# Mutating a minibinder against a Bacteriovoracaceae DUF5666 protein

The target was a DUF5666 domain-containing protein from Bacteriovoracaceae.

Target sequence: MKLFLRLFFTFISLSFFHAYALESSNGFVVTAYDDRFRVVSPEKFRSPLEVIVENKTLVRLIGKVVVNNKTNIGFTSIESDKYQRIMVNLKKGDLLHFIPLSPSFQEVELIVGNKIYEIPPKK

Starting binder: GRKIRVEEVFGVRAIFEAYDPREGEYLVVARAASGAYYVYLMDEEGEADESQVNKITEADALRVIRDNQ

Predicted structure:
Amino acid sequence: MKLFLRLFFTFISLSFFHAYALESSNGFVVTAYDDRFRVVSPEKFRSPLEVIVENKTLVRLIGKVVVNNKTNIGFTSIESDKYQRIMVNLKKGDLLHFIPLSPSFQEVELIVGNKIYEIPPKK
Amino acid sequence: GRKIRVEEVFGVRAIFEAYDPREGEYLVVARAASGAYYVYLMDEEGEADESQVNKITEADALRVIRDNQ
Repeated sequence: MKLFLRLFFTFISLSFFHAYALESSNGFVVTAYDDRFRVVSPEKFRSPLEVIVENKTLVRLIGKVVVNNKTNIGFTSIESDKYQRIMVNLKKGDLLHFIPLSPSFQEVELIVGNKIYEIPPKK
Repeated sequence: GRKIRVEEVFGVRAIFEAYDPREGEYLVVARAASGAYYVYLMDEEGEADESQVNKITEADALRVIRDNQ
């Protein structure tokens, strides 16, 4: 009895963990951890393009989404364990970044078709 | 969103501004008489998007100031 209950709870816990992961079928998911960013990229270009920024750090994440190193598309201010969604109008070939403003993490290039990649938050 | 003058509309005073000349905007931390803190981006005309004015904690405000000196 007790062993089966432990296995059952483990199974349920794994299912809940998977069910709470943010996904976007045709957009970016940018997740900030204390030691890195994780980016899940869309397979193909689309416009408008969804950018989800998720904050898994212990502090508020403040940043902006920028096109071609000059056009600020959206400002983010995301509490710990929260996320924000930004819709971006893009042309094919546009350069897209998430630029952290606090904490002072390094900028994150958002690359369509680059599968899943990670970037350290500091140089 | 609607462009506003945050100090007037929210009844706050800026306590910190960090200018980005490349983009022509300010990162602003402001405080209300109530003790509440706010963070936003302001253009060179002194206006911000009302929907992007965010209430933050004192700890978050101090962190933004520290990180953008």

All structures here were modeled, and the binding effects estimated from them have not been tested experimentally.

## The binder's loop and sheet near target K64 and F75

Round 1 combined E23D, at a loop residue salt-bridged to target K64, with D67N, at a helix residue hydrogen-bonded to target S102 and S104. Computed binding went up, making this the working design. D23 kept the bridge and touched target K70, while N67 kept the S102 bond and rested against target P103 and S104. Binder R22 gained a salt bridge to target E107, and binder E25 lost its bridge to K64. Neither mutation could be credited alone.

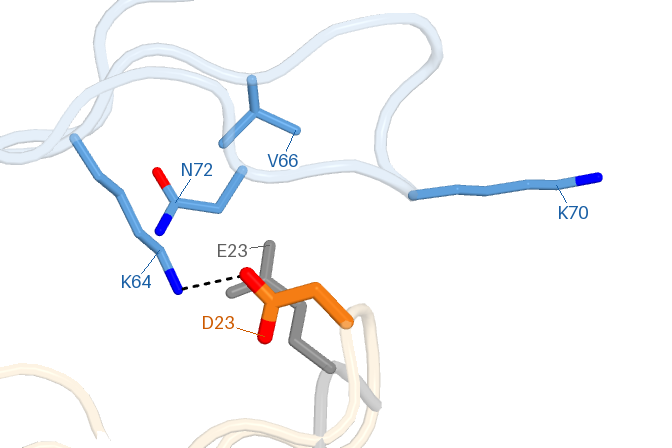
E23D near target K64 and K70, with the old side chain gray, the new one orange and target residues blue. Here and below, any dashes link polar atoms that lie close in one sampled model; the discussion ignores those that don't recur across predictions.

Round 2 tried R22W, Y40D and L41A. R22 had paired with target E107, while in the sheet Y40 grazed target F75 and L41 lay against K64 and F75. Computed binding went down sharply, and no reliable pose emerged. Losing a charge pair and hydrophobic cover for F75 may both have contributed.

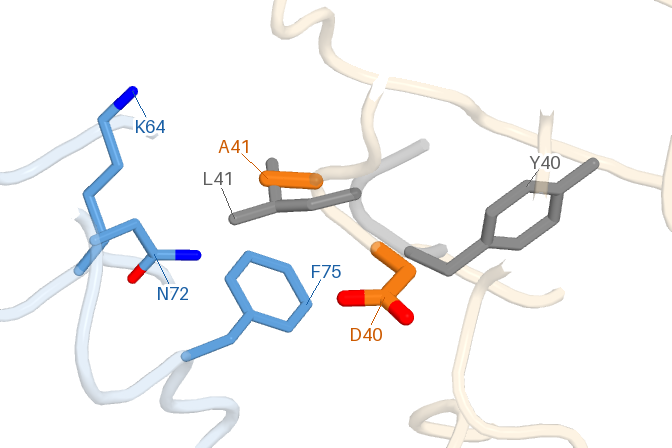
L41A and Y40D, overlaid on the earlier pose, near target K64, N72 and F75.

## Target R60 and the neighboring hydrophobic surface

In round 3, D60H replaced the helix aspartate that formed a salt bridge with target R60. This alone sent computed binding far down. The binder could not be placed with confidence, plausibly because a bulkier, mostly neutral histidine cannot offer arginine a negative partner.

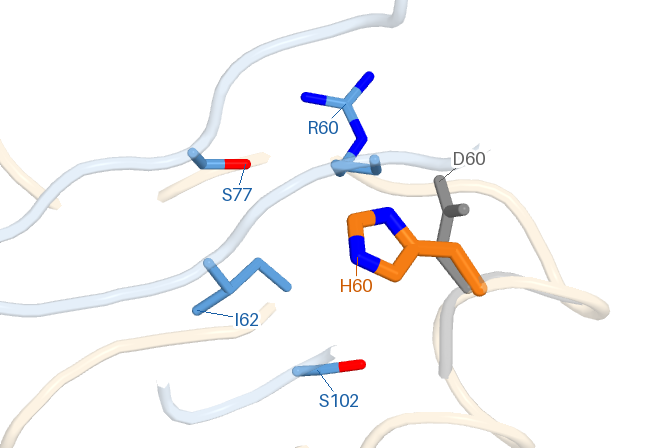
D60H, overlaid on the earlier pose, near target R60 and I62.

Round 4 paired L41F, at the leucine touching target K64 and F75, with D60N, at the partner of target R60. Computed binding went down steeply, with no dependable pose. Asparagine preserves aspartate's size but not its charge, which fit the previous result, although the larger phenylalanine could also have been responsible.

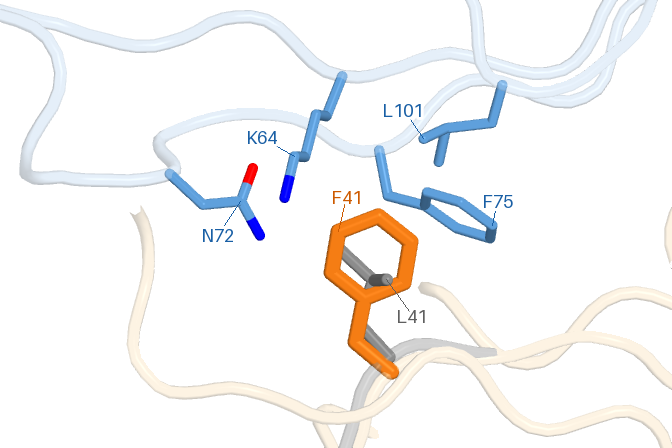
L41F, overlaid on the earlier pose, beside target K64 and F75.

Round 5 made V39I, enlarging a strand residue that sat against target F75. Computed binding went down. Isoleucine reached target I62 as well as F75, and binder N67 gained a hydrogen bond to target S104, so the contacts did not explain the loss.

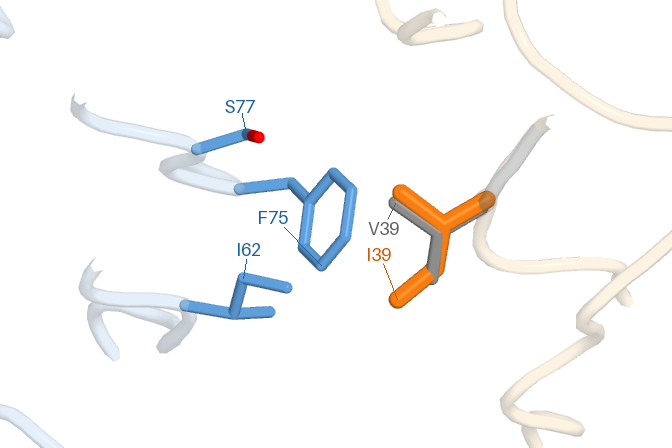
V39I beside target I62, F75 and S77.

## The helix at target S102 and the flanking strands

Round 6 brought K55V, R63W and N67S. Strand residue K55 had only brushed target R60; on the helix, R63 lay against target V59 and N67 met S102, P103 and S104. Computed binding went down a long way. V55 made no lasting contact, W63 spread over target V59, S102 and P103, and S67 kept only the S102 bond. Contacts also formed elsewhere, leaving the cause unclear, though tryptophan may have suited this partly polar site poorly.

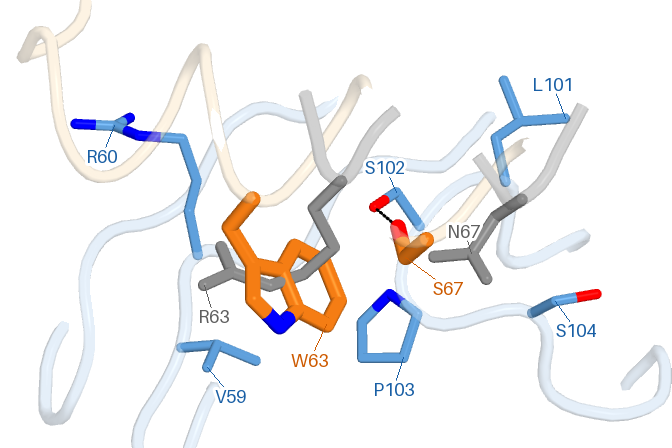
R63W and N67S near target V59, S102, P103 and S104.

Round 7 changed the sheet with E25D, L41F and N54I. E25 had hydrogen-bonded to target N72, L41 touched target K64 and F75, and N54 leaned on target S77. Computed binding went far down, and the pose was uncertain. L41F had now appeared in two large losses, but never alone.

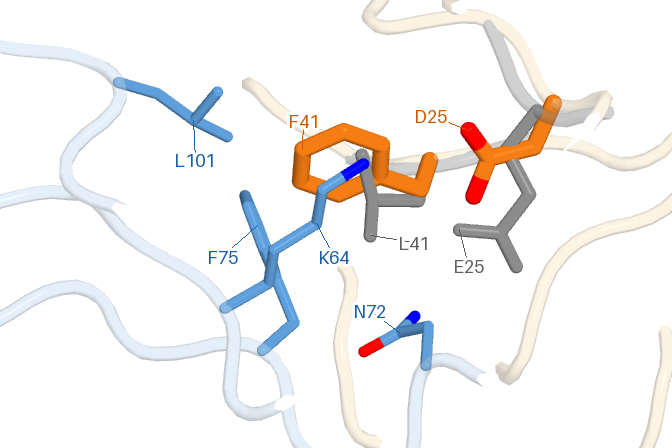
L41F and E25D, overlaid on the earlier pose, near target K64, N72 and F75.

Round 8, still built on round 1, introduced D23T, D60E and the reversion N67D. D23 and D60 had bridged to target K64 and R60 respectively, and N67 had bonded to target S102. Computed binding went up, and all three entered the working design. T23 hydrogen-bonded to K64 and touched target V66, E60 kept the R60 bridge, and D67 bonded to both S102 and S104. Binder E25 also regained its K64 bridge. A carboxylate accepts hydrogen bonds from serines well, but position 67 had now changed in both directions within improved designs, so its contribution was unresolved.

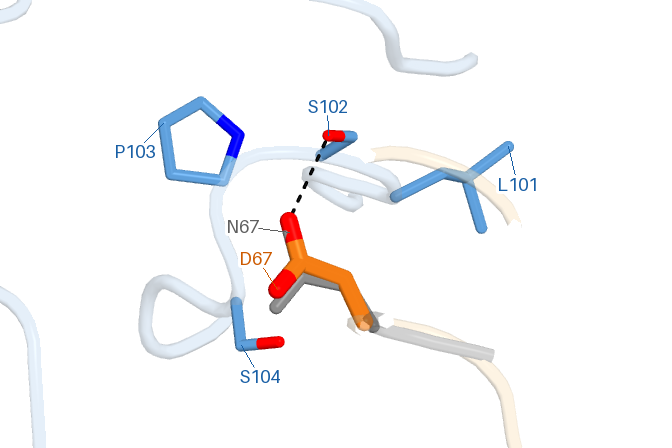
N67D beside target S102, P103 and S104.

## The loops and charged contacts around the sheet

Round 9 tested Q52N, shortening a loop residue that rested on target F75. Computed binding stayed about level, so Q52 remained. Asparagine still reached F75, suggesting that the exact length mattered little.

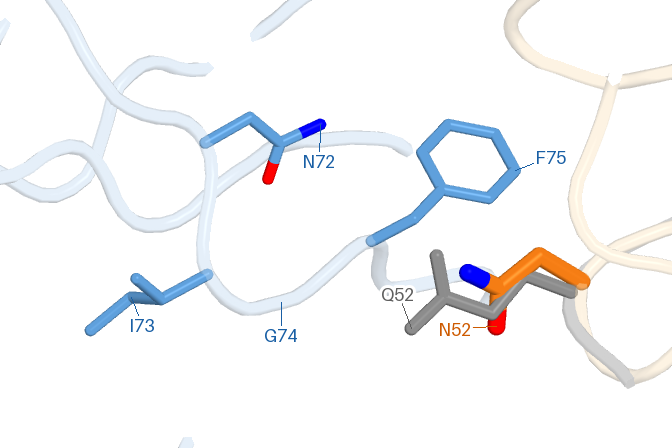
Q52N near target G74 and F75.

Round 10 joined T23S, at the threonine contacting target K64 and V66, with R63I, at the arginine on target V59. Computed binding went down. S23 kept the K64 hydrogen bond but lost V66, I63 left V59 and only skimmed target S102, and binder R22 lost contact with target N69. Reduced packing at either mutated site was a possible cause.

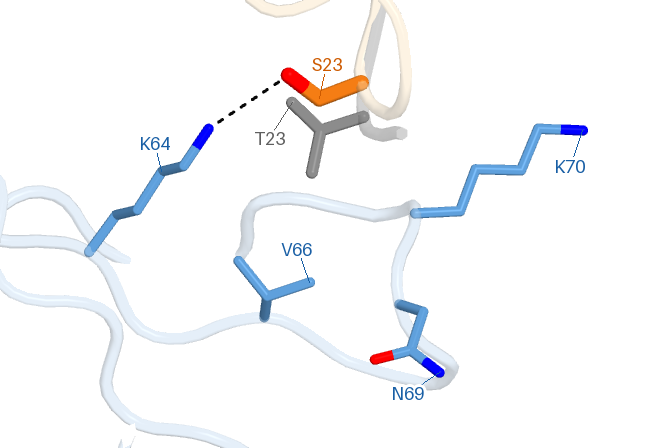
T23S near target K64, V66 and N69.

In round 11, T23V removed the hydroxyl bonded to target K64, and Q52E added a charge beside target F75. There was little change in computed binding, and neither was kept. V23 nestled against target V66, K70 and N72, while E52 added a hydrogen bond to the F75 backbone. Either the K64 bond was dispensable or the new contacts offset its loss.

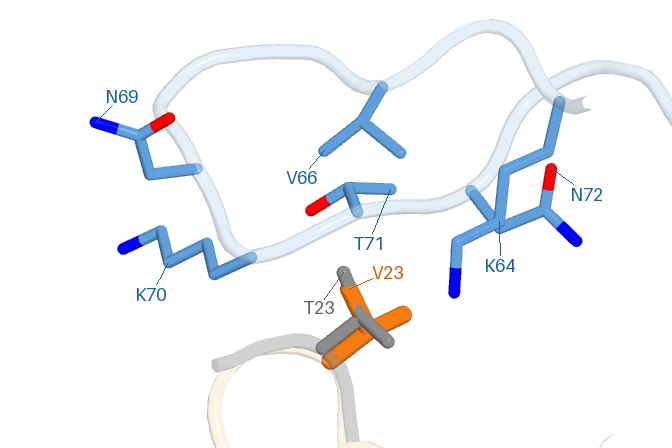
T23V among target K64, V66, K70 and N72.

Round 12 combined E25Y and E60Q. E25 had engaged target K64 and N72, and E60 had paired with target R60. Computed binding went down heavily. Y25 merely touched N72, and Q60 held R60 through a hydrogen bond instead of a salt bridge. The missing charge at binder position 60 was again a suspect, though tyrosine's bulk could not be excluded.

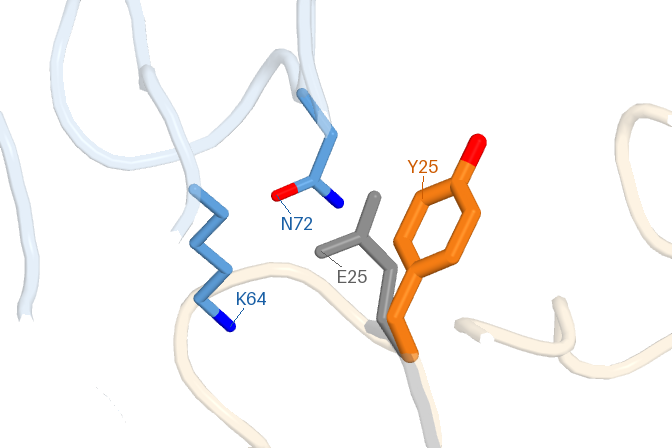
E25Y beside target K64 and N72.

Round 13 made E25K alone, reversing the charge of the residue bridged to target K64 and hydrogen-bonded to N72. Computed binding hardly moved, and E25 stayed. K25 only rested against N72, and binder T23 lost its K64 bond. This tolerance pointed toward E60Q as the likelier problem in round 12.

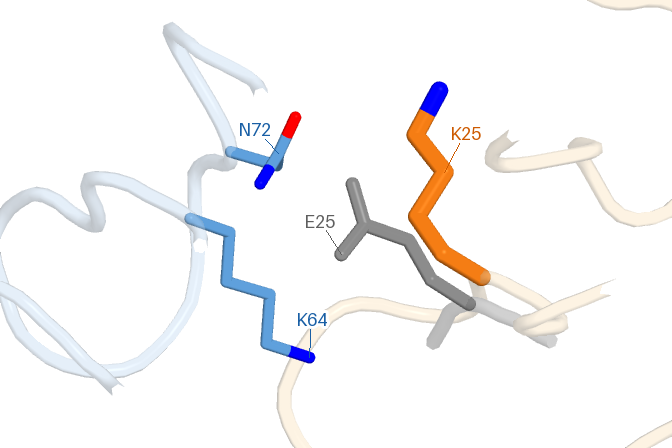
E25K beside target K64 and N72.

## The sheet facing target F75, S77 and L101

Round 14 tried L41I, where leucine touched target K64, N72 and F75. Computed binding held roughly steady, and L41 was retained. Isoleucine kept only F75, while binder V39 picked up target I62. A similarly sized aliphatic group on F75 appeared to be enough.

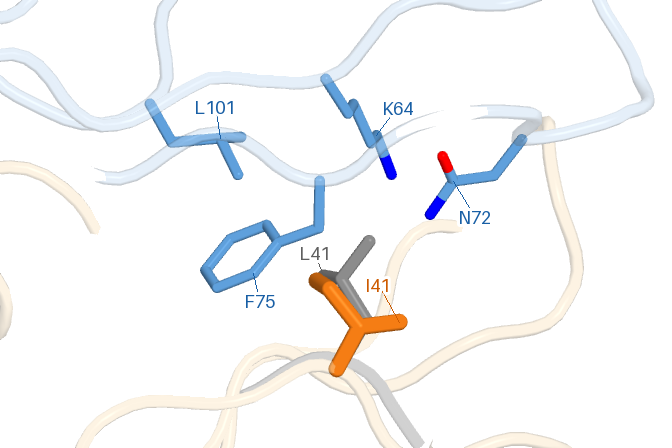
L41I near target K64, N72 and F75.

Round 15 introduced D20L, E25H and K55D. D20 and E25 had both bridged to target K64, while K55 lay at the fringe of target R60. Computed binding was essentially unchanged, and none was carried forward. L20 met target L101, H25 touched target N72, and D55 remained marginal. The K64 salt bridges seemed replaceable, perhaps because new packing compensated.

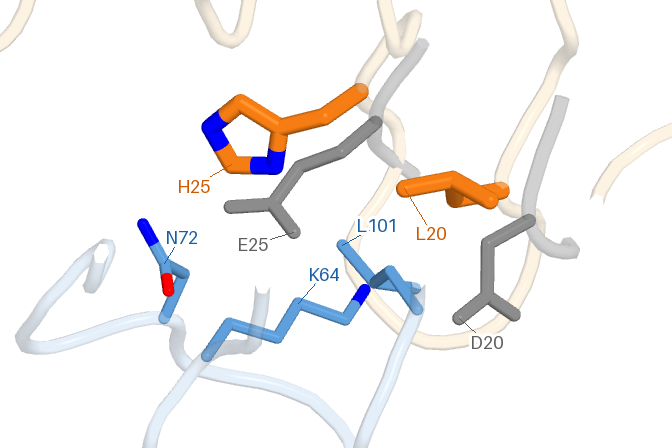
E25H and D20L near target K64, N72 and L101.

Round 16 made D20R, L27E and R63K. D20 had paired with target K64, L27 covered target F75 and L101, and R63 touched target V59. Computed binding went down sharply, leaving no trustworthy pose. Putting glutamate against hydrophobic residues was probably costly, and R20 may have repelled K64.

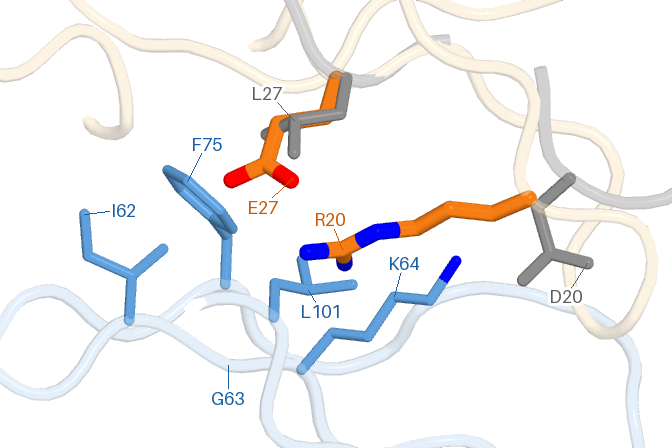
L27E and D20R, overlaid on the earlier pose, near target K64, F75 and L101.

Round 17 combined L27H, at the leucine on target F75 and L101, with K55R and E60D, at residues that respectively grazed and bridged to target R60. Computed binding went far down, without a well-defined pose. Since earlier working designs had carried D60 and position 55 was peripheral, the polar histidine was the leading suspect.

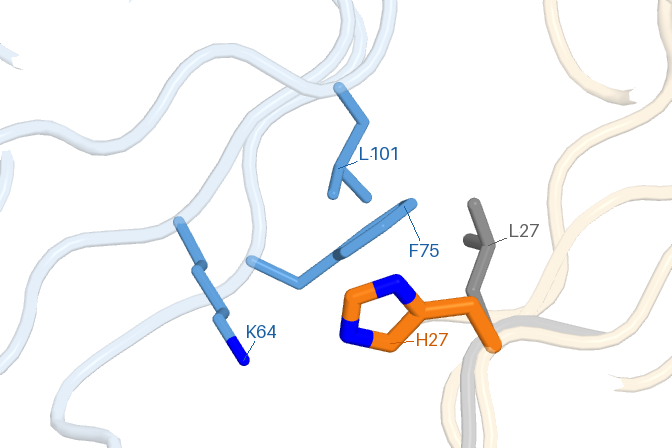
L27H near target F75 and L101.

Round 18 tested N54S, at the strand asparagine resting on target S77. Computed binding went up, and the serine joined the working design. S54 hydrogen-bonded to S77 and binder V39 reached target I62, although binder D67 lost its backbone bond to target S104. The smaller side chain probably placed its polar group better and may have let the sheet settle closer.

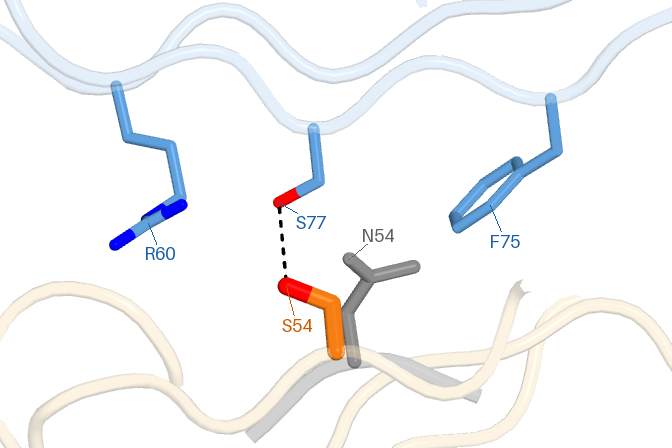
N54S near target R60, F75 and S77.

## The whole interface

The best design came from round 18 and differed from the start by E23T, N54S and D60E. Its computed binding was far higher than the starting binder's, and its interface was confidently predicted.

Final binder: GRKIRVEEVFGVRAIFEAYDPRTGEYLVVARAASGAYYVYLMDEEGEADESQVSKITEAEALRVIRDNQ

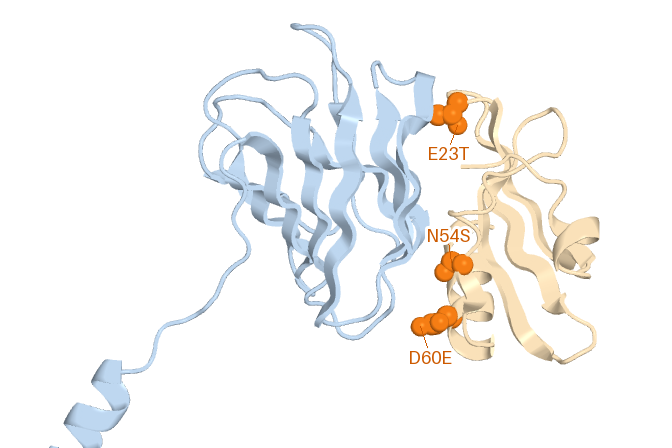
The final complex, with the target pale blue, the binder pale orange and side chains changed from the start as orange spheres.

The predictions favored an acid at binder position 60 facing target R60. Both aspartate and glutamate served, whereas every variant without the charge fared much worse. They also favored aliphatic L27, V39 and L41 over the target's I62, F75 and L101 patch. Isoleucine was tolerated at 41 but unfavorable at 39. Polar residues at 27, and alanine or phenylalanine at 41, looked best avoided, though each was tested only alongside other mutations.

Around that core, the models preferred a small hydroxyl at binder 54 for target S77, the only gain traced to a single mutation. Binder 67 accepted aspartate or asparagine as a hydrogen-bond partner for target S102. Keeping binder R63 against target V59 looked prudent, since every combination replacing it lost ground. Binder positions 20, 23, 25 and 52 allowed more variety, so the predictions favored exploring there while preserving the hydrophobic core and the acid opposite target R60.